Interviewer: The target is a glutaredoxin from Cyanophyceae.

Target sequence: MKITVVKKMKADGTLCRKSANVIDDLNRLGLVDQIDEFVVAEEHEPTSQGIALALKHNVDAAPFFIVEEGDSTRVYTTYFLFLKEIFNQEVSEDDEIAEIMAQNPDLSFI

Starting nanobody, numbered sequentially: DVQLVESGGGLVQPGGSLRLSCAASESLSGIKGLAWYRQGPGEQRELVAVIFSSGWINYADSVKGRFTISRDNAKNMVYLLMSNLRPEDTAVYYCNRVVDAPWGQGTQVTVSS

This is the structural model for those sequences.
Amino acid sequence: MKITVVKKMKADGTLCRKSANVIDDLNRLGLVDQIDEFVVAEEHEPTSQGIALALKHNVDAAPFFIVEEGDSTRVYTTYFLFLKEIFNQEVSEDDEIAEIMAQNPDLSFI
Amino acid sequence: DVQLVESGGGLVQPGGSLRLSCAASESLSGIKGLAWYRQGPGEQRELVAVIFSSGWINYADSVKGRFTISRDNAKNMVYLLMSNLRPEDTAVYYCNRVVDAPWGQGTQVTVSS
Repeated sequence: MKITVVKKMKADGTLCRKSANVIDDLNRLGLVDQIDEFVVAEEHEPTSQGIALALKHNVDAAPFFIVEEGDSTRVYTTYFLFLKEIFNQEVSEDDEIAEIMAQNPDLSFI
Repeated sequence: DVQLVESGGGLVQPGGSLRLSCAASESLSGIKGLAWYRQGPGEQRELVAVIFSSGWINYADSVKGRFTISRDNAKNMVYLLMSNLRPEDTAVYYCNRVVDAPWGQGTQVTVSS
């Protein structure tokens, strides 16, 4: 199983907030060593490997997570779903729903 | 399978402007990333600009400040507005969603006095 995390970097050379939060959380959970590759999507560099991966996997935001297992490839755009399915982490249902709603505002019809 | 048809190329003088169009055969709503590429005489195809449905946009350094990519999902169109054109911008321009997808015929842009 090969796990790639695509993180987004701003023009000033710092990580975008959401990418930084994911990296911090992976460190807190002690899971960074289980990530095989971190790839950068530079906001101002279309030839960066992260942009190529976003095009290849039809993804329009970072961070996102690519899990290769045998002949199958799974792409996660929701961090808490990635944690739950790949690392068997217990993830709060409220946190998972909040992340989904933030990424899909059309589902927010309360 | 989405087909993309490029148009709007032509002959222009240095410093001129053109707007390229890319018409999709079906809805763009399922396609998150779309890009313009170009291939100059005897050169390899290179990425020029990319636009994602999230609003994420990137340009090659050679065209920054001169080219503007946009998309209109209601019309199933992607555009490349080119300004301050230079002879080195001479190329066949292609629109595609990913390098492994089928390529169209492209549209020729020639910048010459």

Designer: All structures and binding effects described here are computed predictions, not laboratory measurements.

Interviewer: The first round changes the binder's I to M at position 31 and V to D at position 50. What happens?

Designer: The pair is predicted to be very damaging, leaving no reliable pose. V50 in CDR2 rests against target L55, while I31 in CDR1 only grazes target N58. Burying a charge against leucine is plausibly costly, though neither mutation is isolated.

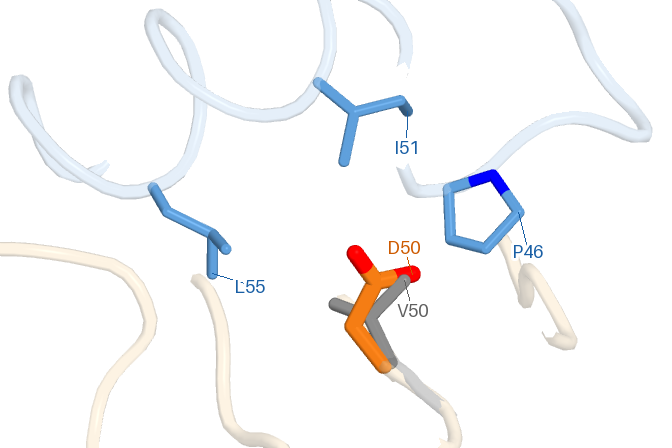
V to D at position 50, overlaid on the earlier pose near target P46, I51 and L55, with the old side chain gray, the new orange and target residues blue. Only one of the repeated predictions is pictured each time, with dashes for its possible hydrogen bonds; only those that persist from model to model count as bonds in the text.

Interviewer: What about G to D at position 30 with N to Y at position 58?

Designer: That is inferior by the score, and its placement is uncertain. G30's backbone hydrogen-bonds to target N58. The binder's own N58 bonds to the backbone of target loop residues E43, H44 and E45, where tyrosine may be too bulky.

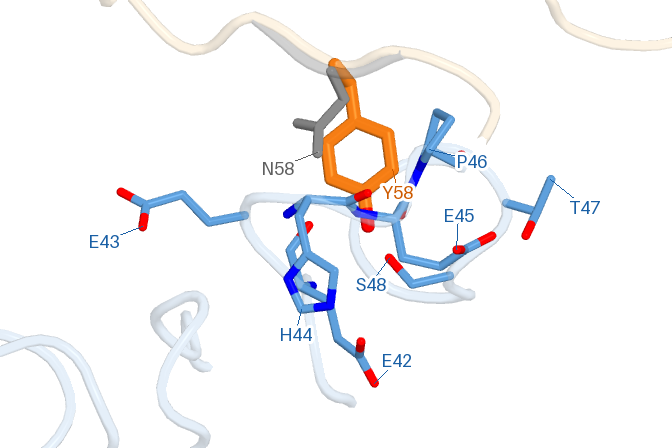
N to Y at position 58, overlaid on the earlier pose beside target E42 through S48.

Interviewer: And V to G at position 98, in CDR3?

Designer: It is expected to enhance affinity and becomes the running best. Valine only brushes target L55 and K56, and glycine makes no lasting contact, so contacts don't explain the gain.

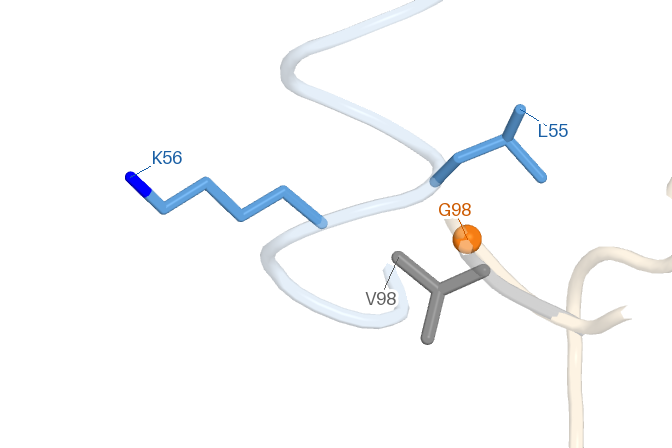
V to G at position 98, near target L55 and K56.

Interviewer: How does G to P at position 33 fare with S to A at position 54?

Designer: Far inferior by the score, with no dependable pose. Alanine lacks the hydroxyl that lets S54 bond to target D60's backbone. Proline might also strain CDR1, where G33 lies near target L55 and N58.

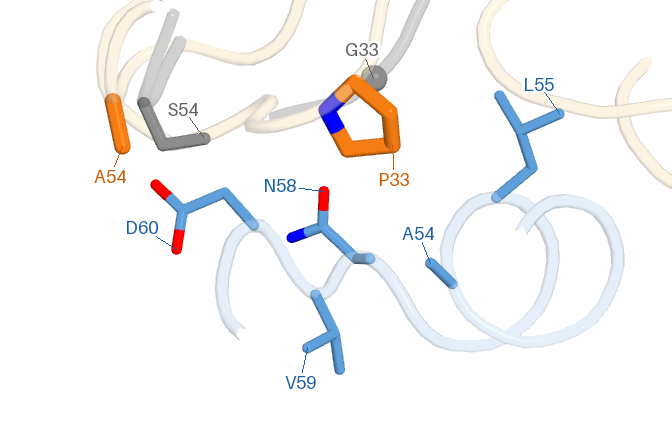
G to P at position 33 and S to A at position 54, with target A54, L55, N58, V59 and D60.

Interviewer: Suppose G goes to T at position 30?

Designer: It is predicted to be neutral and is not kept. The hydrogen bond to target N58 comes from the backbone, which threonine supplies equally well.

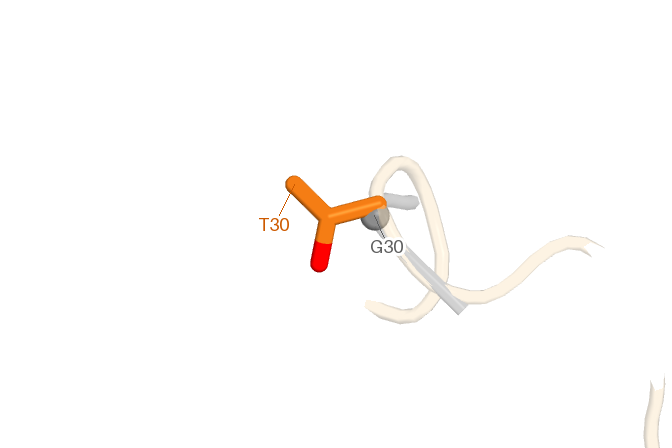
G to T at position 30, with no target residue close enough to draw.

Interviewer: Next, W to M at position 56 and N to A at position 58?

Designer: Together they are predicted to be advantageous, and both enter the running best. W56 spans target K8, A41, I51, A61 and A62, whereas methionine reaches only I51. Alanine gives up asparagine's hydrogen bonds but still sits against target H44 and P46. With fewer contacts, the benefit has no obvious explanation.

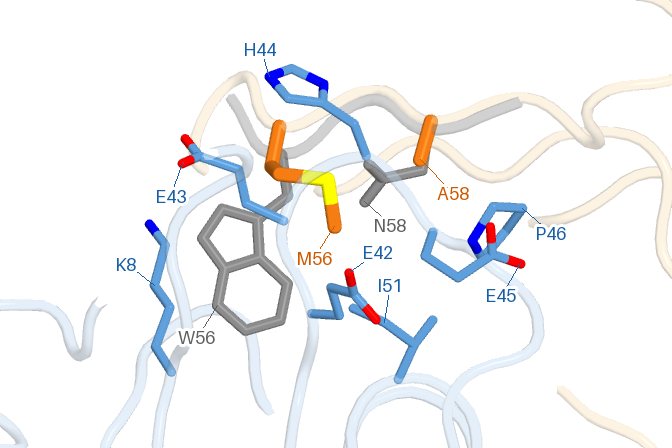
N to A at position 58 and W to M at position 56, with target K8, E42 through P46, and I51.

Interviewer: What follows from S to H at position 53 and M to I at position 56?

Designer: We expect reduced affinity. Histidine loses serine's hydrogen bond to target D60, and isoleucine leaves target I51, merely skimming K8. Binder F52 also slips off target V59. Any of these losses could contribute.

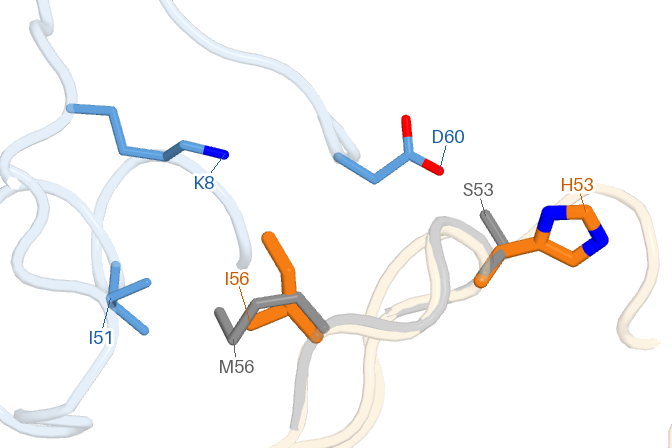
S to H at position 53 and M to I at position 56, with target K8, I51 and D60.

Interviewer: In CDR1, K to R at position 32 plus G to T at position 33?

Designer: The prediction is severe damage, without a trustworthy pose. K32 lies along target N58, V59 and D60, forming a salt bridge with D60. Arginine keeps the charge, so I suspect its shape, or crowding from threonine at position 33.

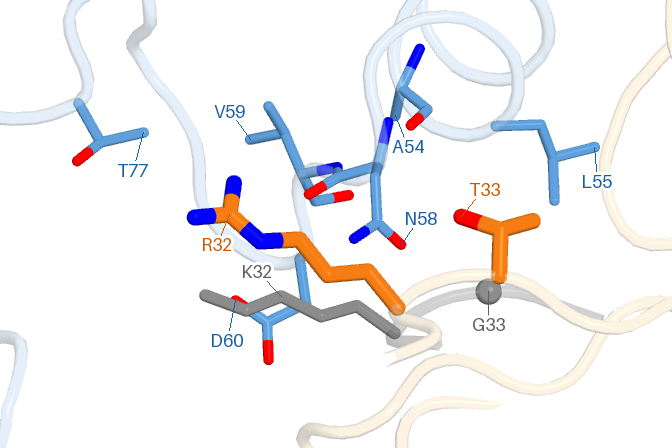
K to R at position 32 and G to T at position 33, overlaid on the earlier pose near target L55, N58 and D60.

Interviewer: And A to G at position 58?

Designer: It is predicted to be tolerated, with no gain, so alanine stays. Without the methyl group, contact with target H44 and P46 fades. Binder F52 loses target V59, and S54 its bond to D60. Perhaps compensating, binder M56 meets target H44 and framework K64 forms a salt bridge with target E45.

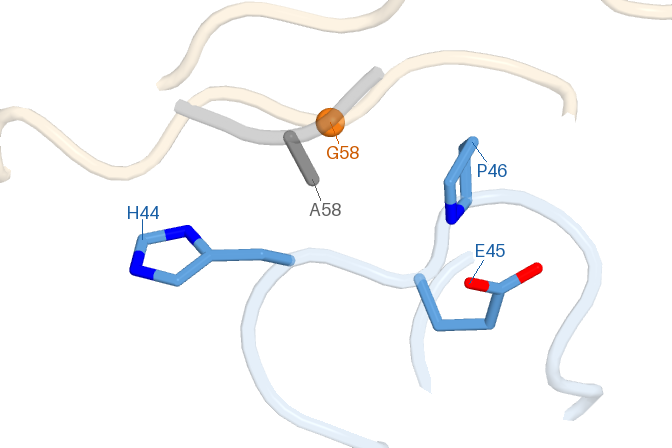
A to G at position 58, beside target H44, E45 and P46.

Interviewer: What of S to G at position 54 with R to G at position 97?

Designer: This variant is inferior by the score. Glycine at 54 gives up serine's hydrogen bond and packing with target D60, a plausible cause. Position 97 in CDR3 hardly reaches target L55 either way, though it could affect loop shape.

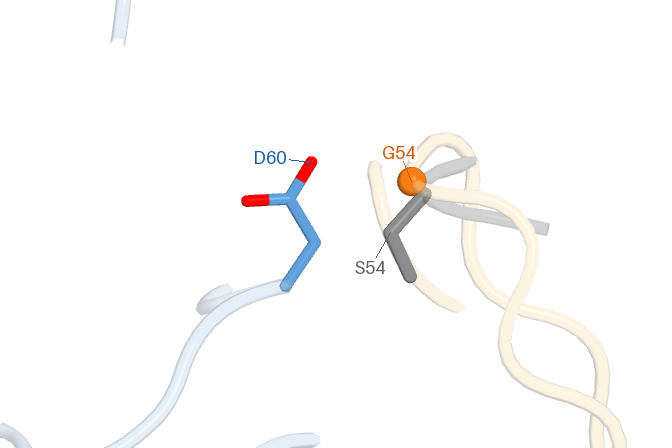
S to G at position 54, near target D60.

Interviewer: Now F to V at position 52 and Y to I at position 59?

Designer: Affinity is expected to drop sharply, and no convincing pose emerges. F52's ring covers a largely hydrophobic patch of target I51, A54, L55, V59 and D60, probably too broad for valine. Y59 has only glancing contact with target H44 and P46.

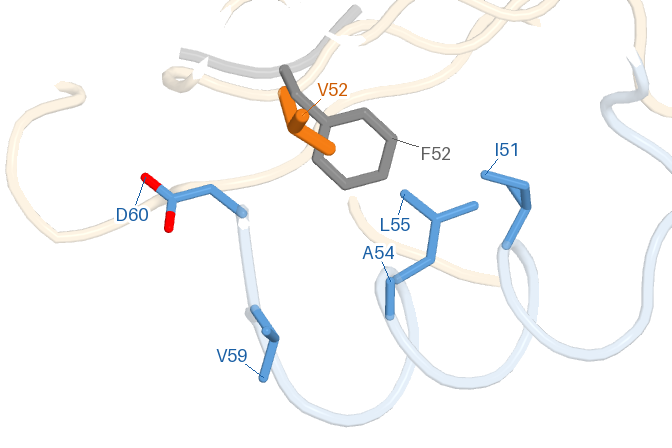
F to V at position 52, with target I51, A54, L55, V59 and D60.

Interviewer: How about I to N at position 31 and I to D at position 57?

Designer: They are predicted to be highly damaging. Position 31 stays marginal, and D57 gains a backbone hydrogen bond to target H44. The shifts at binder F52, S54 and K64 match those tolerated with glycine at 58, so they explain little. Losing the isoleucines may instead unsettle the binder's loops.

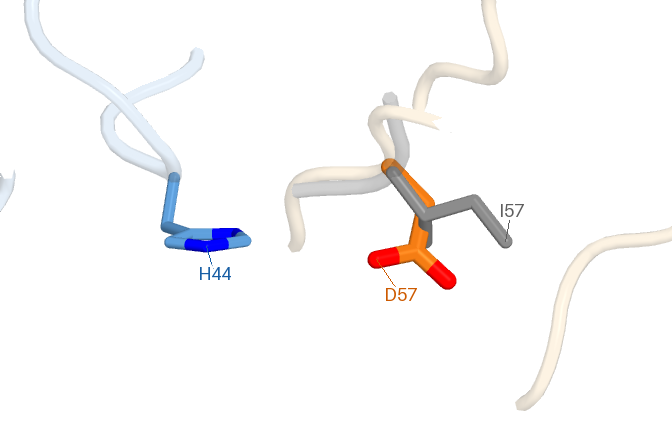
I to D at position 57, beside target H44.

Interviewer: Then F to L at position 52 with I to S at position 57?

Designer: By the score it is greatly inferior, and the pose is unresolved. Leucine is hydrophobic but lacks the flat ring lying on target I51 and L55. I57 scarcely meets target H44, yet its replacement may matter too.

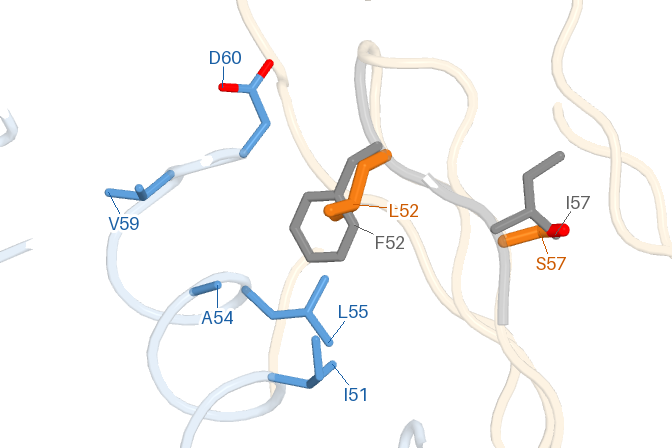
F to L at position 52 and I to S at position 57, with target I51, A54, L55, V59 and D60.

Interviewer: What do G to F at position 33 and Y to R at position 59 do?

Designer: They are expected to reduce affinity greatly, leaving no credible pose. Both original residues touch the target only lightly. There may be no room for a side chain at 33, beside target L55, but proline, threonine and phenylalanine each come with another mutation.

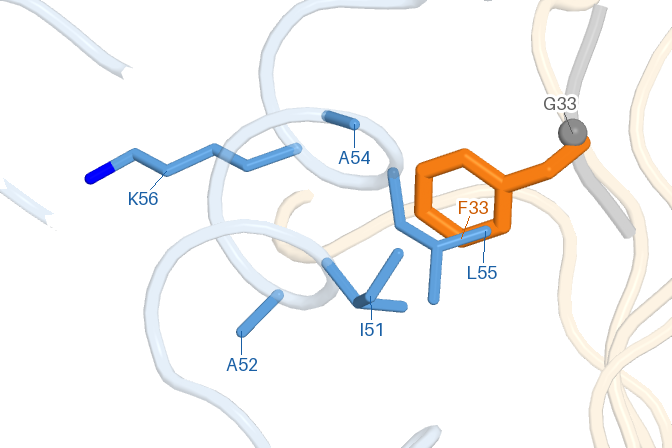
G to F at position 33, overlaid on the earlier pose near target I51, A54, L55 and K56.

Interviewer: And F to V at position 52 alone?

Designer: That is predicted to be severely damaging, again with no reliable pose. Shrinking this one side chain is enough, suggesting that the ring anchors the binder on the patch around target L55.

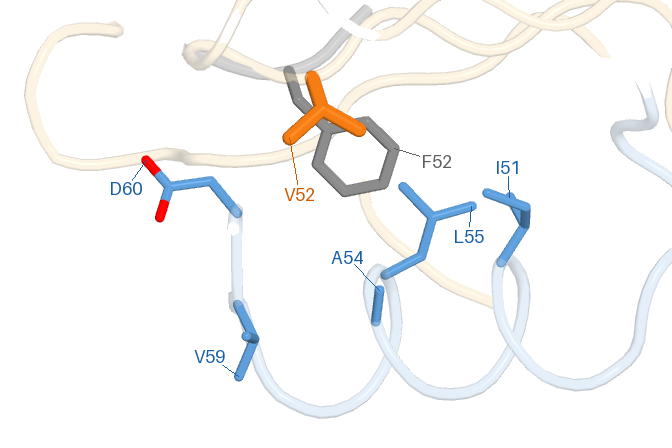
F to V at position 52 alone, with target I51, A54, L55, V59 and D60.

Interviewer: What about G to T at position 30 with M to W at position 56?

Designer: It is superior by the score, and both join the running best. Where methionine touches only target I51, tryptophan also covers K8, A41, E43, D60 and A61 and hydrogen-bonds to E43's backbone. T30 keeps the bond to target N58, though binder K32 loses its salt bridge. Since threonine alone was neutral earlier, tryptophan probably drives the gain, which hints that alanine at 58 drove the earlier paired improvement.

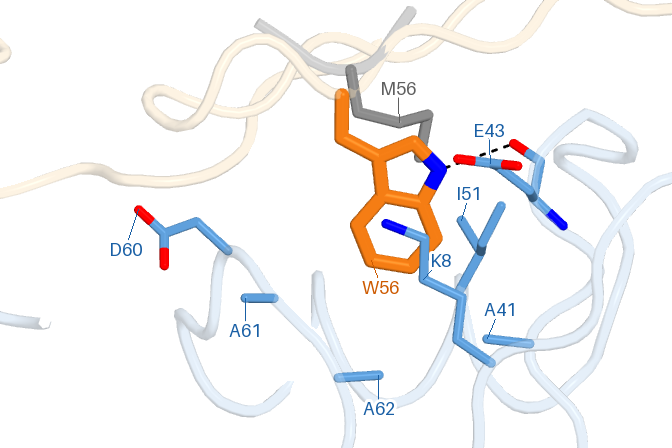
M to W at position 56, with target K8, A41, E43, I51, D60, A61 and A62.

Interviewer: And W to Y at position 56 with I to P at position 57?

Designer: We expect that to reduce affinity. Neither new residue holds a stable contact, so tryptophan's broad packing and its bond to target E43 disappear. The smaller ring or a proline-distorted backbone could be responsible.

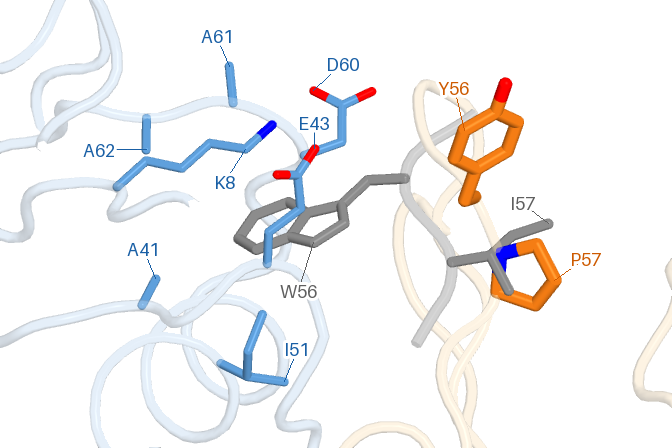
W to Y at position 56 and I to P at position 57, with target K8, A41, E43, I51, D60, A61 and A62.

Interviewer: What does I to P at position 57 do by itself?

Designer: It is far inferior by the score. Position 57 remains at the fringe of target H44, but binder W56 loses target K8 and A41, and F52 loses V59. Proline probably bends CDR2 and displaces both rings, so the previous result cannot be pinned on tyrosine.

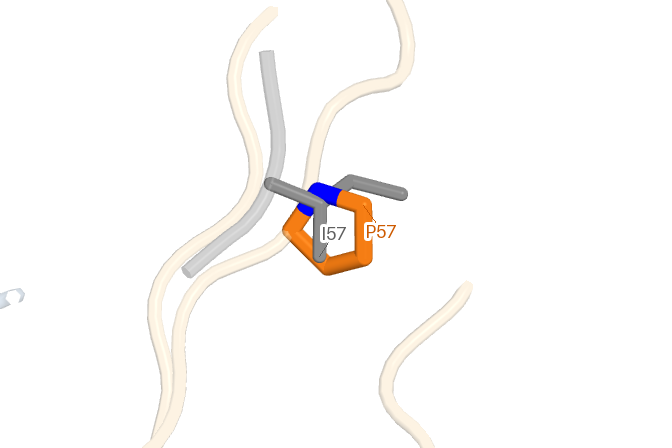
I to P at position 57, with no target residue close enough to draw.

Interviewer: Which design is best overall?

Designer: The one carrying G to T at position 30, N to A at position 58 and V to G at position 98. It is far superior to the start by the score, with a confidently predicted interface.

Its sequence: DVQLVESGGGLVQPGGSLRLSCAASESLSTIKGLAWYRQGPGEQRELVAVIFSSGWIAYADSVKGRFTISRDNAKNMVYLLMSNLRPEDTAVYYCNRGVDAPWGQGTQVTVSS

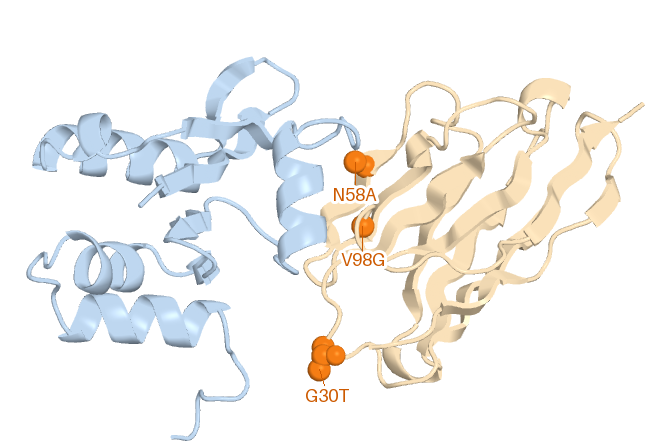
The final complex, target pale blue and binder pale orange, with side chains that differ from the start as orange spheres.

Interviewer: So what does this target want from a binder?

Designer: The predictions favor an interface carried by CDR2. Phenylalanine at 52 covers the target's I51, A54, L55 and V59, with hydrophobic V50 alongside, and tryptophan at 56 reaches K8, A41 and E43. Serines at 53 and 54 hydrogen-bond to target D60, and a small residue at 58 fits against target H44 and P46. The backbones of binder residues 30 and 32 hold target N58, framework K64 pairs with target E45, and glycine is preferred to valine at 98.

The predictions most clearly disfavor valine at 52 and proline at 57. Less certainly, since these mutations come in pairs, they argue against aspartate at 50, tyrosine at 58, polar residues at 57, losing either serine, and anything larger than glycine at 33.